Student: The target is the inhibitor of trypsin and Hageman factor.

Target sequence: SSCPGKSSWPHLVGVGGSVAKAIIERQNPNVKAVILEEGTPVTKDFRCNRVRIWVNKRGLVVSPPRIG

Starting minibinder: MEELFRRLVRRVARLAERRGVASSSDAERLARRIVDEIMRNYGEEFREIAREERFSRARLERMWARVVMALAMDIVDEMLAEQRRRQ

Here is the predicted structure of the unmutated complex.
Amino acid sequence: SSCPGKSSWPHLVGVGGSVAKAIIERQNPNVKAVILEEGTPVTKDFRCNRVRIWVNKRGLVVSPPRIG
Amino acid sequence: MEELFRRLVRRVARLAERRGVASSSDAERLARRIVDEIMRNYGEEFREIAREERFSRARLERMWARVVMALAMDIVDEMLAEQRRRQ
């Protein structure tokens, strides 16, 4: 991969969004994690410094977060 | 909270033993080290999140259970990957 550091967090499904953000940013200090409710429109670009955390209405992560 | 963490240490020990990163005689010791490291690295920040979001006791216990197991799985996966790189 061309992006530095850890790029995927498969074990965080079911974890609360704020807690997942703290873990991700600690494990890769080059990224900022953004919490998004399912269905939020987003751009189709790619960034090595961004992780989108998709959460359901209860605030729980619904899919593995990854750089992108 | 001490009882919850003792139960989580036992769960992490079973994970470590099932994955083959620890023998049955070493599994609890390894699990305590893993849980202690998680608490040292993340504990204060997680407690602050729980305070800010006003977690109930039940939600707090679920958070700790989910988080400890998620991070322990990452650590065990890395141990297995390291073993494979040395072979």
């Amino acid at each position: 991969s061309s992006c530095p550091g850890k790029s995927s967090w498969p074990h965080l499904v079911g974890v609360g969004g704020s807690v997942a953000k703290a873990i991700i940013e600690r494990q890769n200090p080059n990224v900022k994690a953004v919490i998004l409710e399912e269905g939020t429109p987003v751009t189709k670009d790619f960034r090595c410094n961004r992780v989108r955390i998709w959460v359901n209405k209860r605030g729980l992560v619904v899919s593995p977060p990854r750089i992108g | 909270m001490e009882e919850l963490f003792r139960r989580l240490v036992r769960r992490v020990a079973r994970l470590a033993e099932r994955r083959g990163v620890a023998s049955s005689s070493d599994a609890e010791r390894l699990a305590r080290r893993i849980v202690d490291e998680i608490m040292r690295n993340y504990g204060e920040e997680f407690r602050e999140i729980a305070r800010e979001e006003r977690f109930s006791r039940a939600r707090l216990e679920r958070m700790w259970a989910r988080v400890v197991m998620a991070l322990a799985m990452d650590i065990v996966d890395e141990m297995l990957a390291e073993q494979r790189r040395r072979q």

Tutor: All structures and binding effects here come from computer predictions rather than measurements.

Student: The first step is M73G. The binder's M73, on helix 3, rests against target H11. Is binding preserved, improved, or reduced?

Tutor: Greatly reduced, the prediction says, and the binder has no reliable placement on the target. Glycine leaves no side chain to cover H11 and tends to loosen helices, so both effects may contribute. The starting design remains our reference, meaning the best design so far.

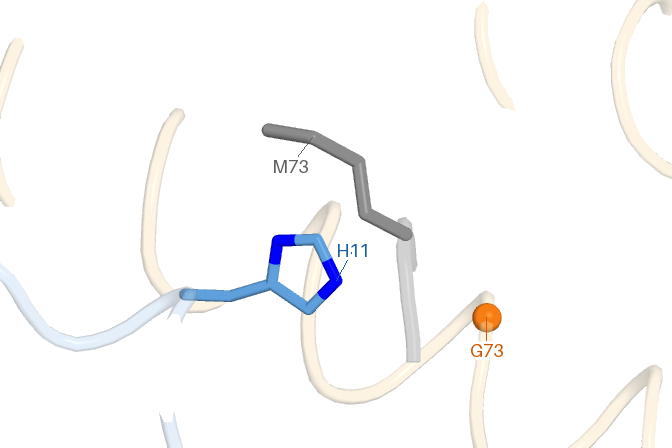
M73G is shown by target H11, with the old side chain gray, the new one orange and the target's residues blue. Throughout, dashed lines are the polar contacts of just the one model drawn; a bond that most other predictions lack is treated as absent in the text.

Student: On binder helix 2, E45 touches target A22 and forms a salt bridge with target R26. How would binding shift with E45I?

Tutor: It would probably strengthen a great deal, so E45I enters the reference. I45 gives up the salt bridge and keeps the contact with A22. A nonpolar side chain may suit that alanine's methyl group better, and exposed salt bridges often add little because water competes for both charges.

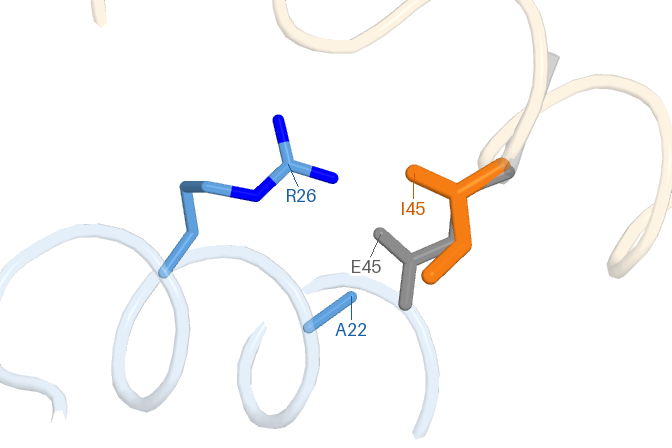
E45I is shown with target A22 and R26.

Student: Binder I45 now meets target A22, while M63 on helix 3 lies against target V19. Does I45E/M63E weaken binding?

Tutor: Yes, it is predicted to, and the reference stands. E45 regains its bridge to target R26, E63 hydrogen bonds to the backbone of target G16 instead of touching V19, and binder L71 leaves target I23. Undoing the helpful isoleucine could explain the decline, so we cannot conclude that E63 does harm.

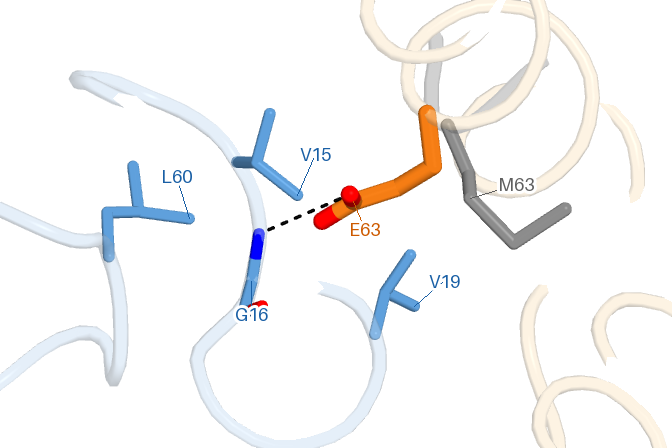
M63E is shown among target V15, G16, V19 and L60.

Student: Binder Y42, on helix 2, lies against target I23 and R26 and hydrogen bonds to Q27. Binder D77, on helix 3, hydrogen bonds to target H11. How does Y42L/D77H compare with the reference?

Tutor: It probably underperforms by a wide margin, and neither change is kept. No dependable bound structure emerges. Leucine lacks tyrosine's reach and hydroxyl, and histidine may be a poorer partner for H11, but their shares of the loss cannot be separated.

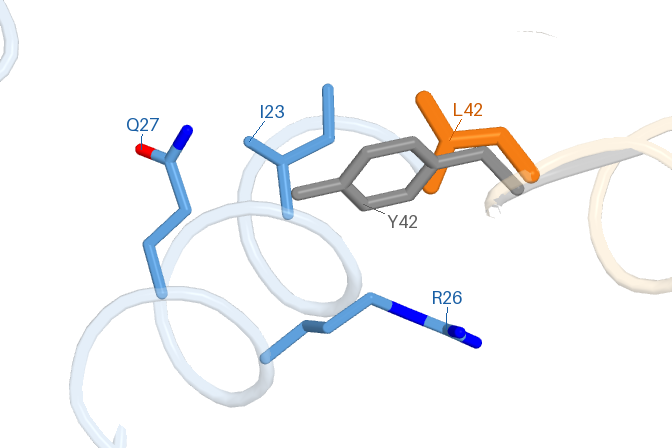
Y42L is shown with target I23, R26 and Q27.

Student: Y42I/R66I replaces that same tyrosine along with R66 on helix 3, which hydrogen bonds to the backbone of target G14. Is binding preserved, improved, or reduced?

Tutor: Predicted binding is sharply reduced, so the reference holds. The complex is too uncertain to read contacts from. Neither isoleucine side chain can hydrogen bond, which may matter at either position or both.

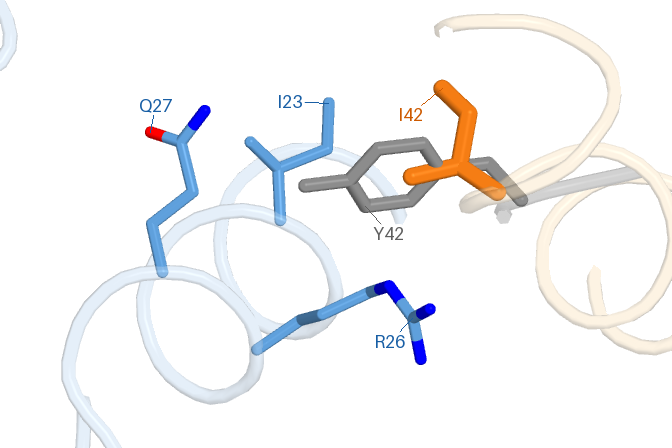
Y42I is shown beside target I23, R26 and Q27.

Student: Binder F46, on helix 2, contacts target V19 and I23, and A70, on helix 3, sits against target H11. How would binding shift with F46S/A70K?

Tutor: It would likely weaken severely, and the pair is dropped. Again the binder's placement is unresolved. Serine would leave a nonpolar patch uncovered, while lysine may be too long for the space alanine occupies. Either could be responsible.

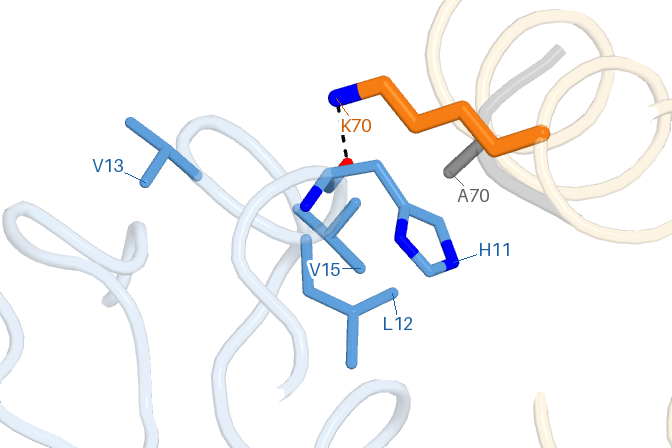
A70K is shown with target H11, L12, V13 and V15.

Student: Binder E53, on helix 2, hydrogen bonds to target S18. Does E53S weaken binding?

Tutor: Yes, greatly in the prediction, so E53 stays. S53 makes no lasting contact with the target. Elsewhere, binder F46 loses target V19, while binder Y42 settles against target Q27 and binder R66 against target G14 and V15. Serine is probably too short to reach S18, and that bond may help hold helix 2 in position.

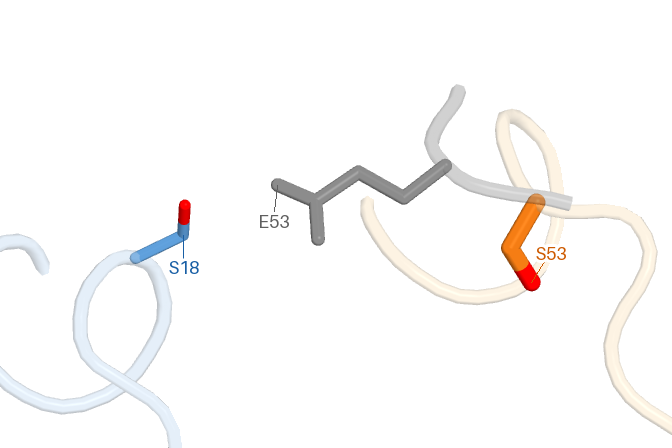
E53S is shown next to target S18.

Student: Binder N41, on helix 2, has a backbone hydrogen bond with target R26, and F46 covers target V19 and I23. How does N41E/F46D measure up to the reference?

Tutor: It probably falls far short and is set aside. E41 keeps the backbone bond and adds a salt bridge to R26, but D46 has no stable contact. Binder Y42 loses target I23, and binder I49 and E53 lose target S18, although binder I45 picks up I23 and R66 leans on target G14. Putting a charge beside nonpolar V19 and I23 is a plausible cause, though F46D is not tested alone.

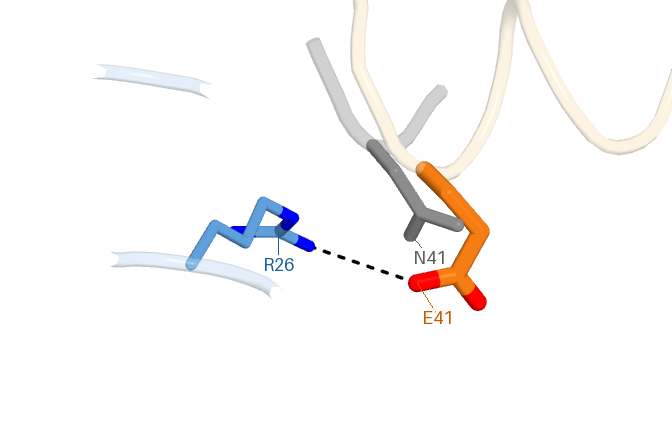
N41E is shown with target R26.

Student: N41Y/D74P changes that asparagine by target R26, and also D74 on helix 3, which forms a salt bridge with target K6. Is binding preserved, improved, or reduced?

Tutor: Reduced, as modelled, leaving the reference unchanged. Y41 rests on R26 without the backbone bond, and binder I45 also meets R26. P74 touches target H11 but has no bridge to K6, and binder D77 loses its bond to H11. Proline may distort helix 3, though the bond lost at position 41 could count too.

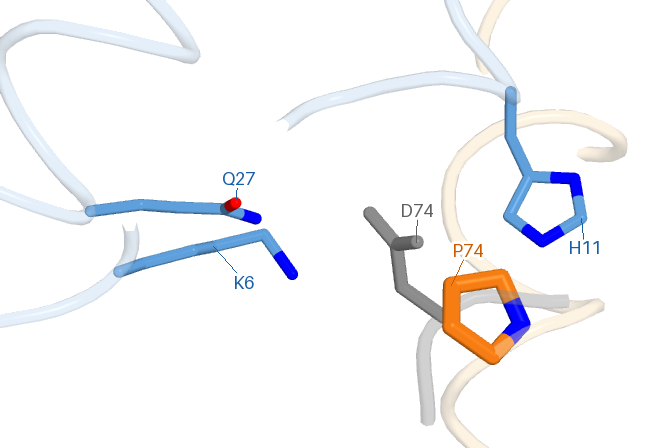
D74P is shown among target K6, H11 and Q27.

Student: Binder M63 lies against target V19. How would binding shift with M63Q?

Tutor: It would probably strengthen, and M63Q joins E45I in the reference. Q63 hydrogen bonds to the backbone of target G14 and G16 and touches V15. Binder R66 gains contact with G14, while binder L71 loses target I23. Glycines leave their backbone accessible, which likely suits an amide that can both donate and accept hydrogen bonds.

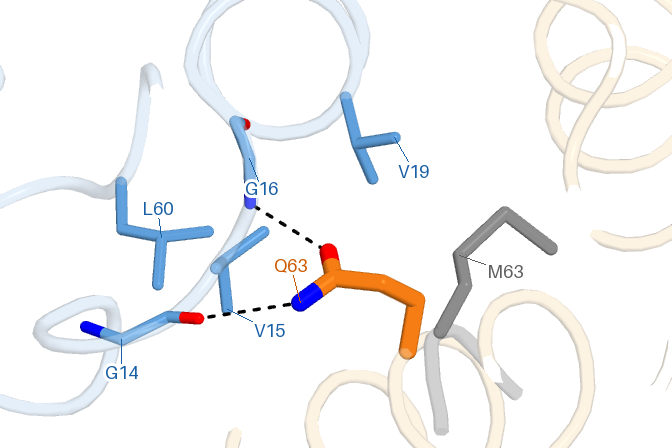
M63Q is shown with target G14, V15, G16, V19 and L60.

Student: Binder D74 pairs with the positive charge of target K6. Does D74A weaken binding?

Tutor: Yes, computed binding falls, and the change is not kept. A74 loses the salt bridge and only grazes target H11. Since alanine is comfortable in helices, the missing polar contact is a likelier cause than damage to the fold.

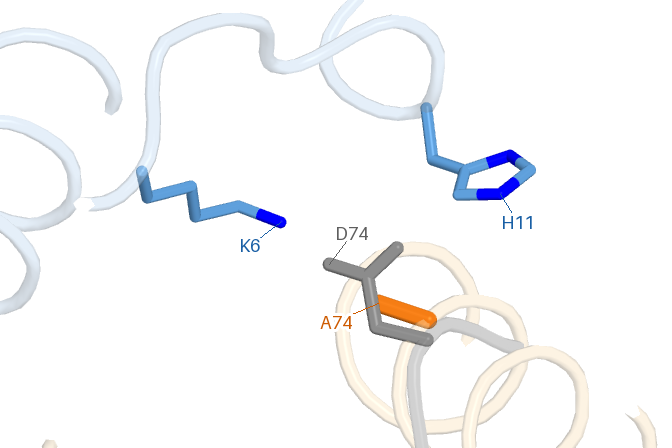
D74A is shown beside target K6 and H11.

Student: A16L/D74Q replaces that same partner of K6, together with A16 on binder helix 1, which has no consistent target contact. How does it compare with the reference?

Tutor: It probably outperforms it, and both changes carry forward. Q74 lies along target K6 and hydrogen bonds to target Q27, so its extra length may let it engage two separate parts of the target. L16 still makes no steady target contact but could help the binder's own packing. Neither change can take the credit alone.

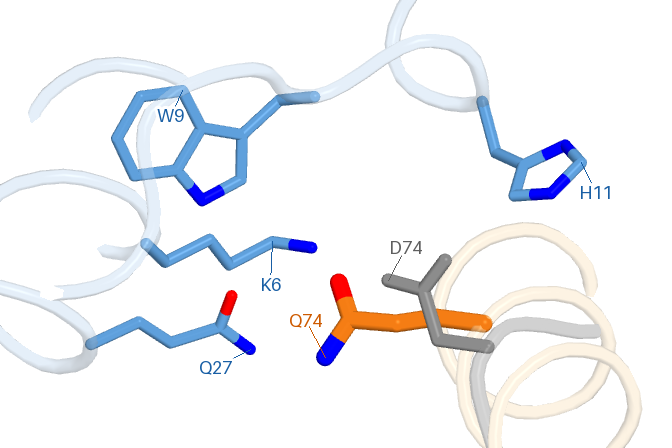
D74Q is shown with target K6, W9, H11 and Q27.

Student: Binder Y42 still contacts target I23 and R26 and bonds to Q27. Is binding preserved, improved, or reduced following Y42R?

Tutor: It is predicted to be heavily reduced, with no trustworthy bound arrangement, so Y42 stays. This single change shows that the position matters in its own right. Arginine may be repelled by R26, but the variants carrying leucine or isoleucine fare badly too, suggesting a shared need for tyrosine's ring and hydroxyl.

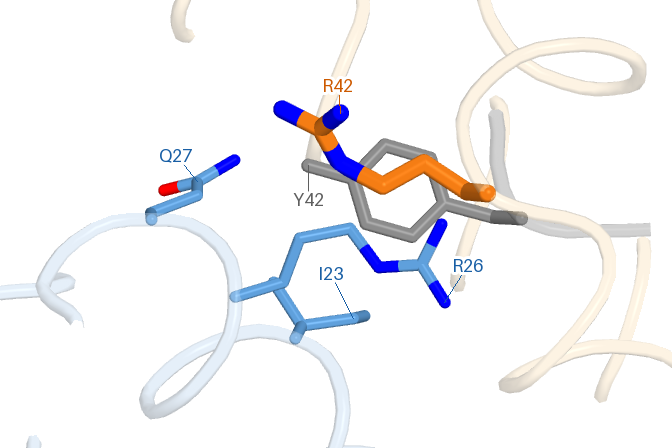
Y42R is laid onto the earlier design's pose, with target I23, R26 and Q27.

Student: Binder Q63 bonds to the backbone of target G14 and G16 and touches V15. How would binding shift on going back with Q63M?

Tutor: It would probably not shift much, and the reference keeps Q63. M63 returns to target V19, binder V67 moves from target I23 to V19, and binder F46 regains I23. Binder N41 trades its backbone bond with target R26 for simple packing, and binder R66 leaves G14. Nonpolar contacts may offset the lost bonds, so glutamine's earlier advantage seems to depend on the rest of the binder.

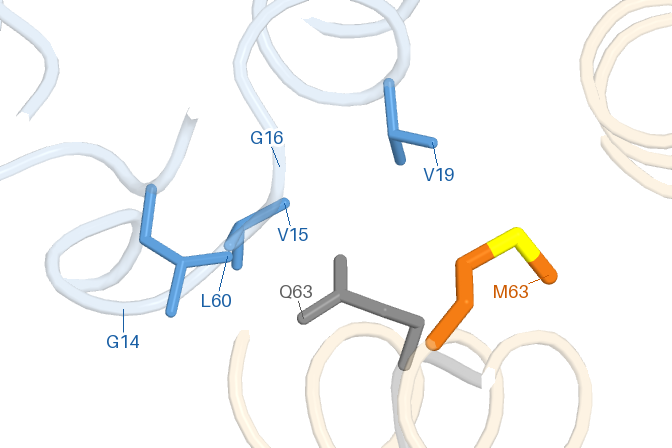
Q63M is shown among target G14, V15, G16, V19 and L60.

Student: Binder E53 bonds to target S18, and binder Q74 touches target K6 and bonds to Q27. Does E53D/Q74S weaken binding?

Tutor: Yes, that is the prediction, so neither change is adopted. D53 only brushes S18, and S74 hardly reaches target K6 and H11, although binder R66 regains its bond to the backbone of target G14. Both replacements are polar but shorter, which suggests that reach matters at one or both sites.

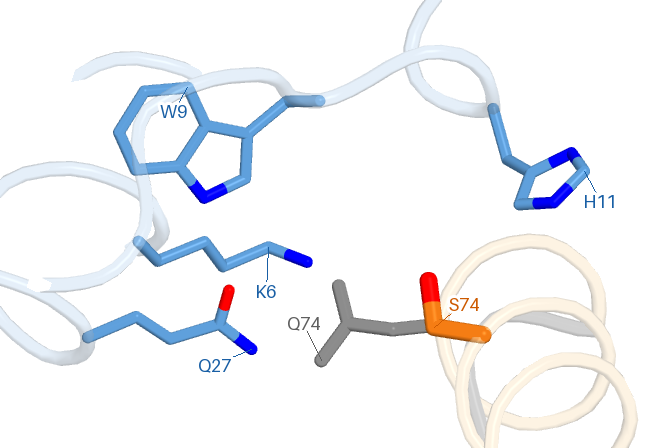
Q74S is shown with target K6, W9, H11 and Q27.

Student: Binder D77 hydrogen bonds to target H11. How does D77P fare against the reference?

Tutor: It probably underperforms, so D77 is retained. P77 has no persistent contact with the target. The lost bond and proline's strain on a helix are both plausible reasons.

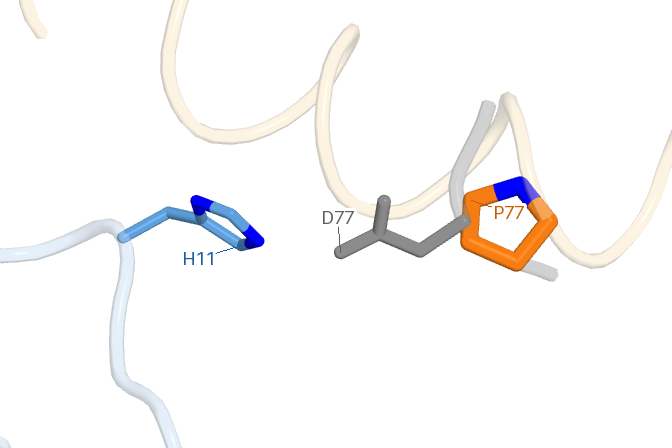
D77P is shown next to target H11.

Student: Which design is best overall?

Tutor: The one carrying A16L/E45I/M63Q/D74Q. It is predicted to bind far better than the start, and its interface is modelled with confidence.

Its sequence: MEELFRRLVRRVARLLERRGVASSSDAERLARRIVDEIMRNYGEIFREIAREERFSRARLERQWARVVMALAMQIVDEMLAEQRRRQ

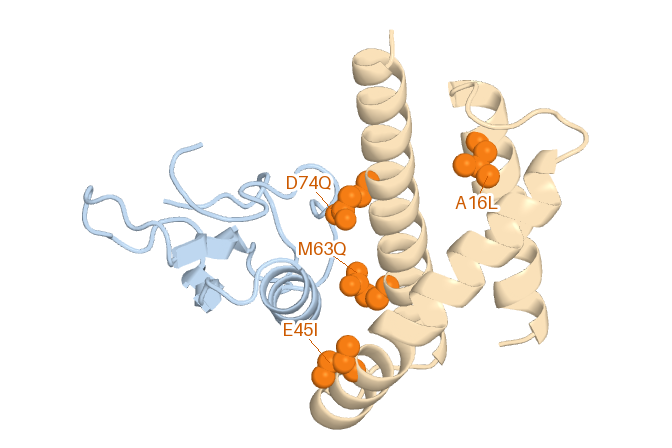
The whole final complex shows the target in pale blue and the binder in pale orange, with side chains that differ from the start as orange spheres.

Student: What does this target want from a binder?

Tutor: On binder helix 2, the predictions favor nonpolar cover for the target's helix, flanked by hydrogen bonds. That means tyrosine at 42 for target I23, R26 and Q27, hydrophobic side chains such as F46 and I49 over target V19, and a glutamate at 53 long enough to reach target S18. Isoleucine is strongly preferred to glutamate at 45, though it has no steady target contact in the final model, so contacts do not fully explain its benefit.

On helix 3, they favor surrounding target H11 with a small A70, a long nonpolar M73 and a hydrogen-bonding D77. Glutamine at 74, tested only alongside L16, suits target K6 and Q27. Position 63 accepts either glutamine for the target's loop backbone or methionine for target V19.

They argue against replacing Y42, against shortening the side chains at 53, 73 or 74, and against glycine or proline in this stretch of helix 3. Paired changes also caution against a polar residue at 46 or a bulky charged one at 70. An extra salt bridge to target R26 is no guarantee of stronger predicted binding.